Client: Which part of the target does the binder cover?

Consultant: The target is a peptide ABC transporter substrate-binding protein from Cyanophyceae, possibly just one domain of it. The binder lies across a patch of helices, an adjoining loop and the C-terminal tail.

Client: Here is the target: MPEADWKRFRQVRESALERLCQRVLEECQAISADPSRSAYDRYLAIYELIHERDRDIANGFNNPRRSTAVIQLSILRSLDLVTPEEVAQFSPPIQAATTIGL

And the starting 94-residue minibinder: DVDADEVLRIILILARILKRVAKEVLEEAKEDGNEEVVRLLSIILKNLDYLIKEEEEKEGANEEDVEEALDQLADLRKRFLWVIRYFRRERRRQ

Modelled complex:
């Protein structure tokens, strides 16, 4: 990844991580408030949700390197964590490489 | 003496092999209707195309170029192997 795109990726990654965490916290709140489930079932559902979302964090966010940032950005875009305005900040080759689909 | 251009050429050969295998698995995933595996392999394949294009367009390479290309290829291979393991598990559950 070119240096300018790498700097932009690091900034976008911070915003994308906050978006993912906010989304997960809202999902946890909905589960916790669900009157149709026992407290035990709500506890297990929250545990499973956090465990599943931790894999998304590992794949898209962990150990960001200049050499792996292109696939990490591809993953973030596929999870709908990057706005169109943020995408436009990248160079055209990086936009094309990270677009969803073949 | 290590020739960076020669090592980069080997990296590109390995990337093309990985791309060929990933395309075959992609077609199997499409036949199975496994949309998640299709999505993950499509991401990996686009990133392999980016790696191959960027390195083929370079004239002359240094050790830093080789290290970056090797790390990118190693990461893509690791992600591909995880997808294969996941896909095989899904097929057993059919």
């Amino acid at each position: 990844m070119p240096e300018a795109d790498w700097k932009r990726f690091r900034q976008v990654r911070e915003s994308a991580l906050e978006r993912l965490c906010q989304r997960v916290l809202e999902e946890c709140q909905a589960i916790s408030a669900d009157p149709s489930r026992s407290a035990y079932d709500r506890y297990l559902a929250i545990y499973e949700l956090i465990h599943e979302r931790d894999r998304d964090i590992a794949n898209g966010f962990n150990n960001p390197r200049r050499s792996t940032a292109v696939i990490q950005l591809s993953i973030l875009r596929s999870l709908d964590l990057v706005t169109p305005e943020e995408v436009a900040q990248f160079s055209p080759p990086i936009q094309a490489a990270t677009t969803i689909g073949l | 003496d290590v020739d960076a251009d020669e090592v980069l050429r080997i990296i590109l050969i390995l990337a093309r092999i990985l791309k060929r295998v990933a395309k075959e698995v992609l077609e199997e995933a499409k036949e199975d209707g496994n949309e998640e595996v299709v999505r993950l392999l499509s991401i990996i394949l686009k990133n392999l195309d980016y790696l191959i294009k960027e390195e083929e367009e370079k004239e002359g390479a240094n050790e830093e170029d080789v290290e970056e290309a090797l790390d990118q290829l190693a990461d893509l291979r690791k992600r591909f192997l995880w997808v294969i393991r996941y896909f095989r598990r899904e097929r057993r559950r059919q």

Consultant: The binder's second helix runs past target Val70, Ile71 and Ser74 and reaches the tail at Leu102. Its third helix meets target Asn59, Ile71 and the loop from Arg65 to Thr68. All structures and binding outcomes here are computed, and none has been checked by experiment.

Client: What does the binder mutation R79L do?

Consultant: It is predicted to diminish binding. Arg79, on the third helix, hydrogen-bonds to the backbone of target Asn59 and rests against target Ile71. Leucine cannot make that bond and only grazes both, which probably explains the loss. The starting design remains the current lead.

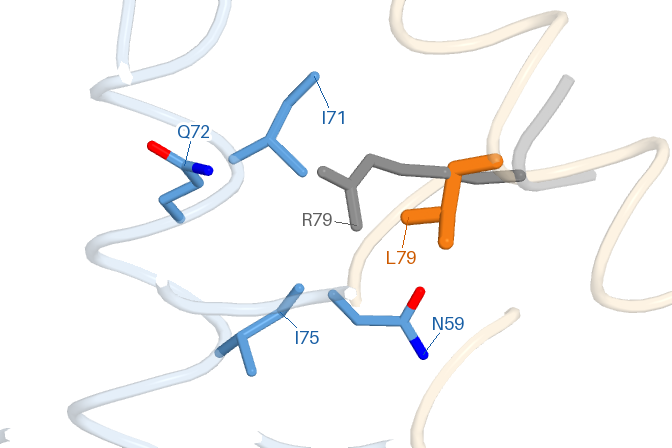
R79L beside target Asn59, Ile71 and Ile75, with the old side chain gray, the new one orange and target residues blue. In every panel, a dashed line is a polar contact in that particular model; the text follows the consensus of the predictions, so the two can differ.

Client: And K46R+R79K?

Consultant: This pair is far inferior by the score. Binder Lys46 originally hydrogen-bonds to the backbone of target Gly101, and Arg79 to that of Asn59. Both positions stay positive, yet no reliable bound structure emerges, so charge alone seems insufficient.

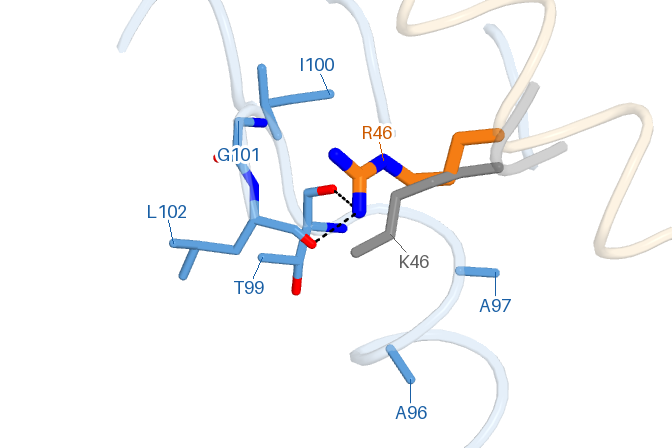
K46R near target Thr99, Gly101 and Leu102.

Client: What about K46R+R79E?

Consultant: Predicted binding falls sharply, again without a trustworthy pose. Glutamate cannot donate the hydrogen bond Arg79 makes, but both pairs share K46R, so neither position can be singled out.

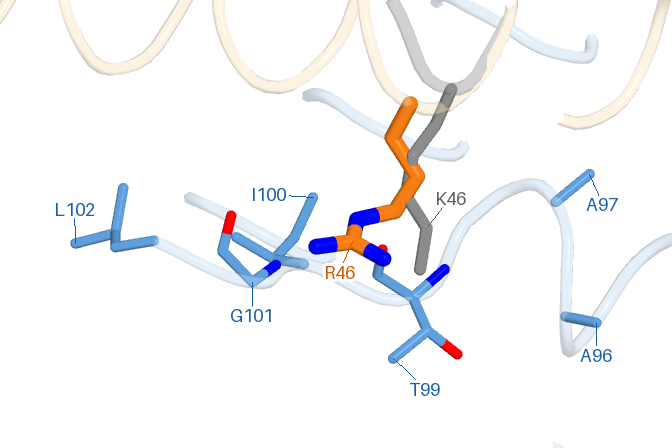
K46R alongside target Ala96, Thr99 and Gly101.

Client: How does L26Y fare?

Consultant: It is predicted to boost binding and becomes the current lead. On the first helix, Leu26 hardly reaches target Leu102, whereas the larger tyrosine packs against it. Binder Leu45 joins in, and Lys46 adds hydrogen bonds to the backbone of target Ala96 and Thr99. The ring plausibly helps settle the tail.

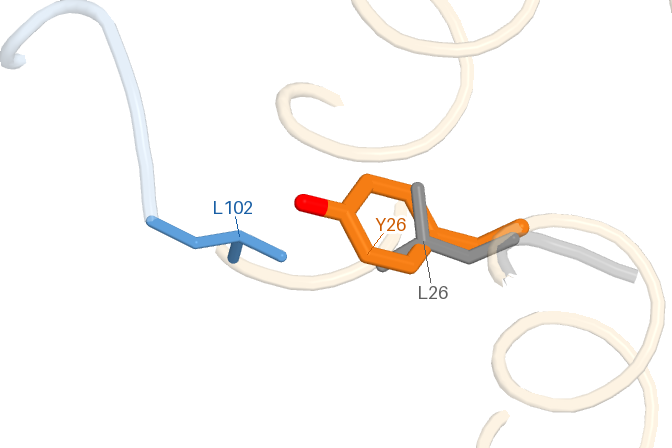
L26Y next to target Leu102.

Client: What comes of S42G+E63K+W82Q?

Consultant: Predicted binding is essentially unchanged, so the current lead stays. Glycine gives up most of Ser42's contact with target Leu102. Binder position 63 has no lasting target contact either way, and position 82 merely goes from brushing target Arg55 to brushing Asn59.

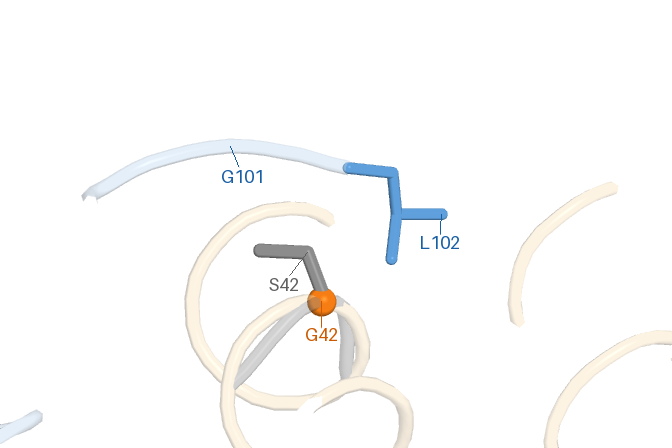
S42G near target Gly101 and Leu102.

Client: And Y26F+L45M+D75N?

Consultant: That variant is predicted to bind much more weakly. Binder positions 26 and 45 still lie against target Leu102, and 75 against target Thr68, so the contacts don't explain the drop. Removing a hydroxyl, or a negative charge near target Arg65, might matter, but neither is tested alone.

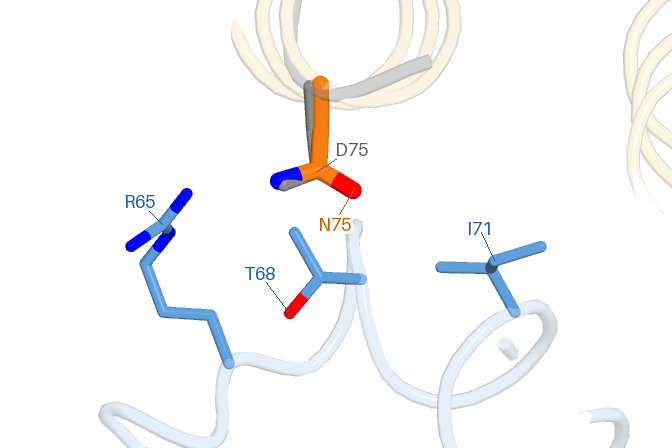
D75N with target Arg65, Thr68 and Ile71.

Client: What does the step with Q72F+R79L give?

Consultant: It is inferior to the current lead by the score. Binder position 72 trades glutamine's contact with target Ser67 for phenylalanine's with Val70 and Ile71, a reasonable hydrophobic match. However, Leu79 again lacks the bond to target Asn59, the likelier cause given its result alone.

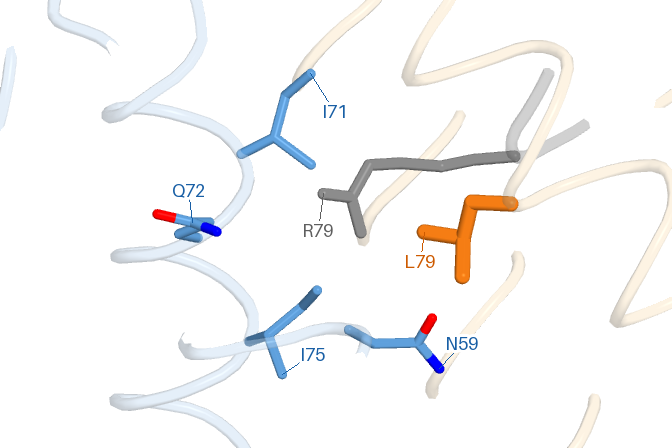
R79L among target Asn59, Ile71 and Ile75.

Client: What happens with N47S?

Consultant: The prediction is weaker binding. Asn47, on the second helix, packs against target Val70 and Ile71 and hydrogen-bonds to both Ser74 and the Ile71 backbone. Serine keeps only the Ile71 packing. Although polar, it seems too short to make those bonds.

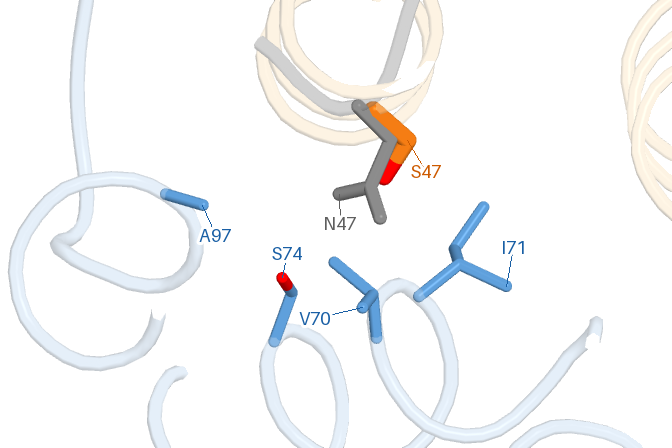
N47S facing target Val70, Ile71 and Ser74.

Client: And N47A?

Consultant: This too is predicted to diminish binding. Alanine touches target Ile71 but loses the Val70 contact and both hydrogen bonds. Together, these two mutations suggest the site needs asparagine's reach and its amide, which can both donate and accept.

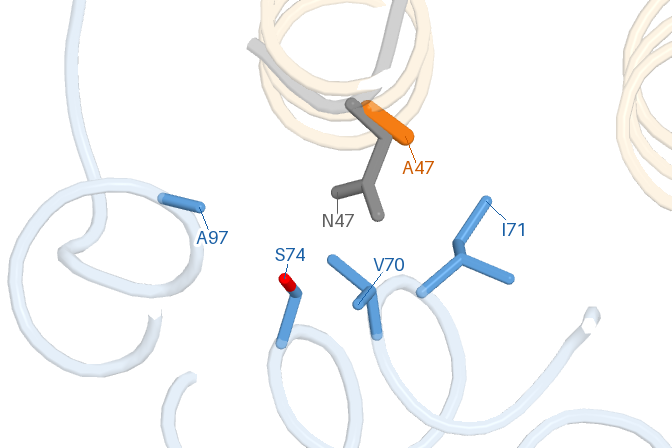
N47A facing target Val70, Ile71 and Ser74.

Client: How about V21A+L45I+Q72F?

Consultant: The combination is superior by the score and takes over as the current lead. Binder position 21 makes no stable target contact, and Ile45 touches target Leu102 as leucine did. Phe72 moves from glutamine's spot on target Ser67 onto Ile71, this time with Arg79 intact. Binder Asp75 also gains a salt bridge to target Arg65, while Ile43 shifts from target Ile71 to Ser74. Better hydrophobic cover of Ile71 is a plausible reason, though no single mutation can take the credit.

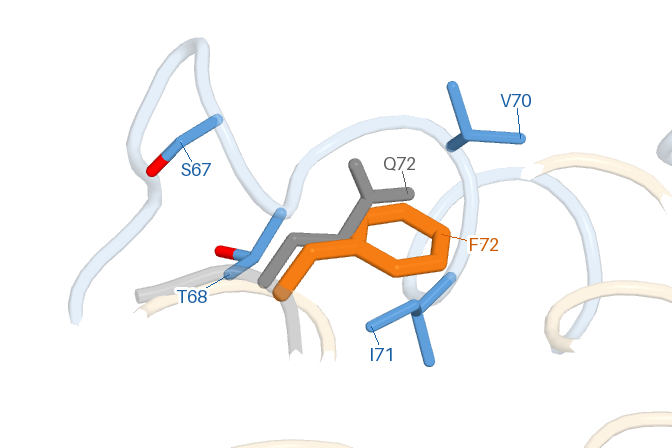
Q72F near target Ser67, Val70 and Ile71.

Client: What follows from Y26F+I43F?

Consultant: A large loss of predicted binding, with no dependable pose. In the current lead, Tyr26 rests on target Leu102 and Ile43 on target Ser74 and Ile75. A ring at 43 may crowd that helix, but Y26F also appears in an earlier steep drop, so either could be responsible.

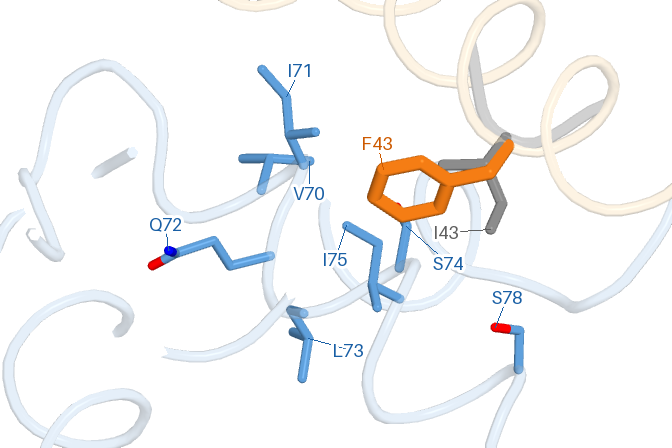
I43F, laid onto the earlier design's pose, beside target Ile71, Ser74 and Ile75.

Client: And N47Y+E64K+E68Y?

Consultant: By the score it is far inferior, and no convincing complex forms. Bulky tyrosine replaces Asn47 and its hydrogen-bonding amide. Binder Glu68 gives up the charge behind its salt bridge to target Arg66, and lysine replaces Glu64 near that same arginine. Crowding and repulsion are both possible, and cannot be separated here.

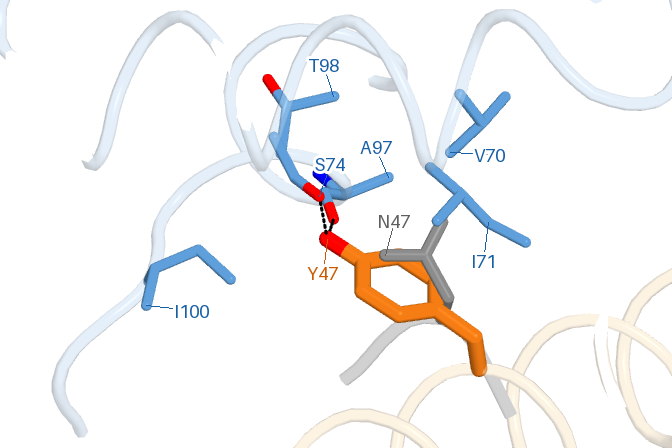
N47Y with target Val70, Ile71, Ser74 and Ala97.

Client: What is the outcome of S42G+D75E?

Consultant: This design is predicted to bind more tightly and is the new current lead. Gly42 again nearly lets go of target Leu102. Glu75 keeps aspartate's salt bridge to target Arg65 and its packing on Thr68 and Ile71, while binder Tyr50 gains contact with target Pro93. The longer acid may reach more comfortably, but the contacts barely differ and D75E is never tested alone.

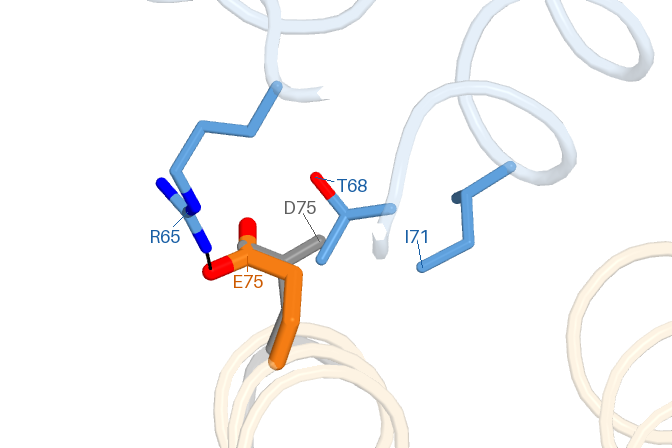
D75E with target Arg65, Thr68 and Ile71.

Client: What about E24A+R79L?

Consultant: Binding is predicted to weaken. Binder position 24 has no steady target contact before or after, while Leu79 once more forfeits the bond to target Asn59. Binder Trp82 now leans on target Arg55, apparently without making up the difference.

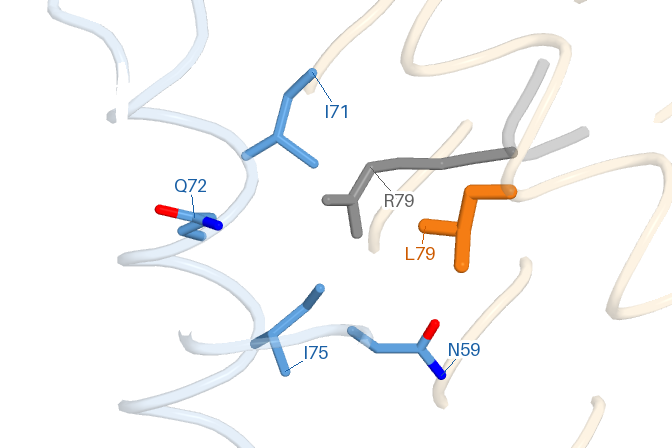
R79L close to target Asn59, Ile71 and Ile75.

Client: And R93A?

Consultant: It is level with the current lead by the score and isn't kept. Near the binder's C-terminus, neither arginine nor alanine holds a target contact, so little change makes sense.

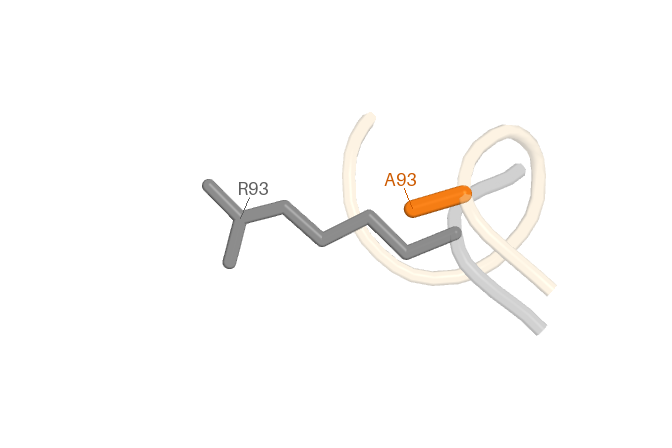
R93A, with no target residue close enough to draw.

Client: How does D71A do?

Consultant: The mutation is predicted to diminish binding. Binder Asp71 forms a salt bridge with target Arg65 and a hydrogen bond with Ser67, whereas alanine only skims Ser67 and Thr68. Binder Glu75 loses its own bridge to Arg65 too, suggesting that the two acids hold this loop together.

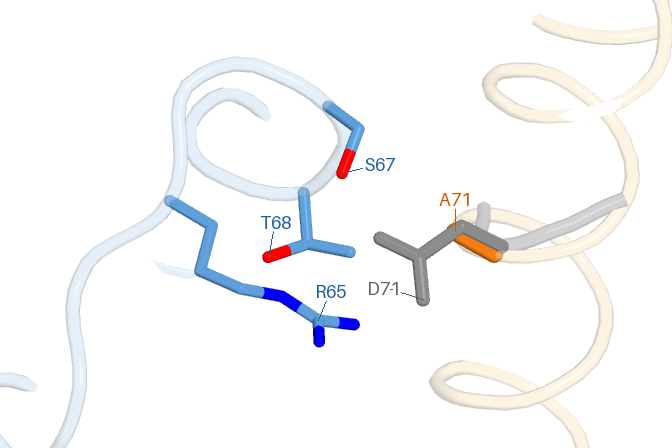
D71A beside target Arg65, Ser67 and Thr68.

Client: What does A15S+W82Q+I84V change?

Consultant: Predicted binding stays about the same, and the current lead stands. Binder positions 15 and 84 have no persistent target contacts, and Gln82 drops only tryptophan's faint touch on target Arg55.

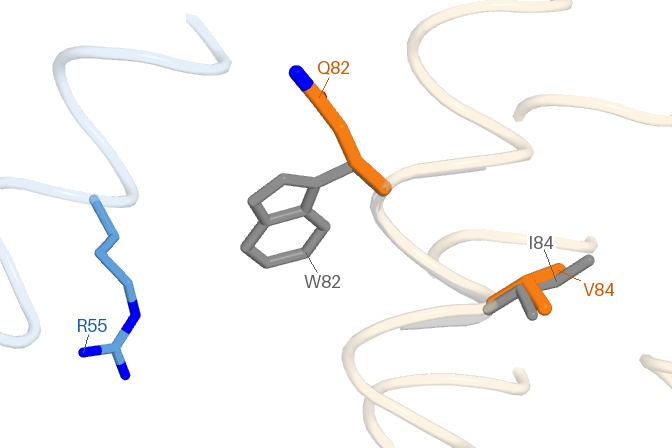
W82Q+I84V, shown with target Arg55.

Client: Which design is best overall?

Consultant: The one carrying V21A+L26Y+S42G+L45I+Q72F+D75E. It is far superior to the start by the score, and its interface is predicted with confidence.

Its sequence is: DVDADEVLRIILILARILKRAAKEVYEEAKEDGNEEVVRLLGIIIKNLDYLIKEEEEKEGANEEDVEEALDFLAELRKRFLWVIRYFRRERRRQ

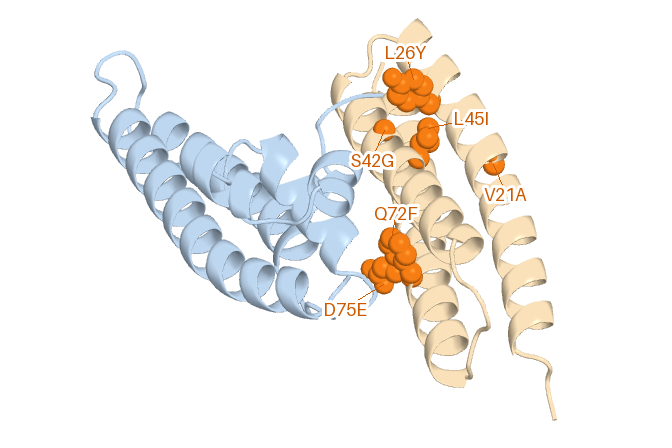
The final complex, with the target pale blue, the binder pale orange and side chains that differ from the start as orange spheres.

Client: So what does this target want from a binder?

Consultant: The predictions favor hydrophobic packing joined to well-placed polar bonds. Target Ile71 is covered by binder Phe72 and Leu76, and target Leu102 by Tyr26 and Ile45. Binder Tyr50 spans target Val70, Pro93, Ile94 and Ala97, though it is never varied.

The best-supported polar choices on the binder are asparagine at 47 for target Ser74 and the Ile71 backbone, arginine at 79 for the Asn59 backbone, and aspartate at 71 for Arg65 and Ser67. Binder glutamates at 68 and 75 complement the loop's arginines, and Lys46 bonds to the tail's backbone.

The predictions argue against shortening binder Asn47, putting leucine at 79 or removing the acid at 71. K46R, Y26F, I43F and N47Y also call for caution, although their steep losses come only in combinations. Peripheral binder positions such as 82 and 93 appear tolerant, but changing them brings no predicted gain.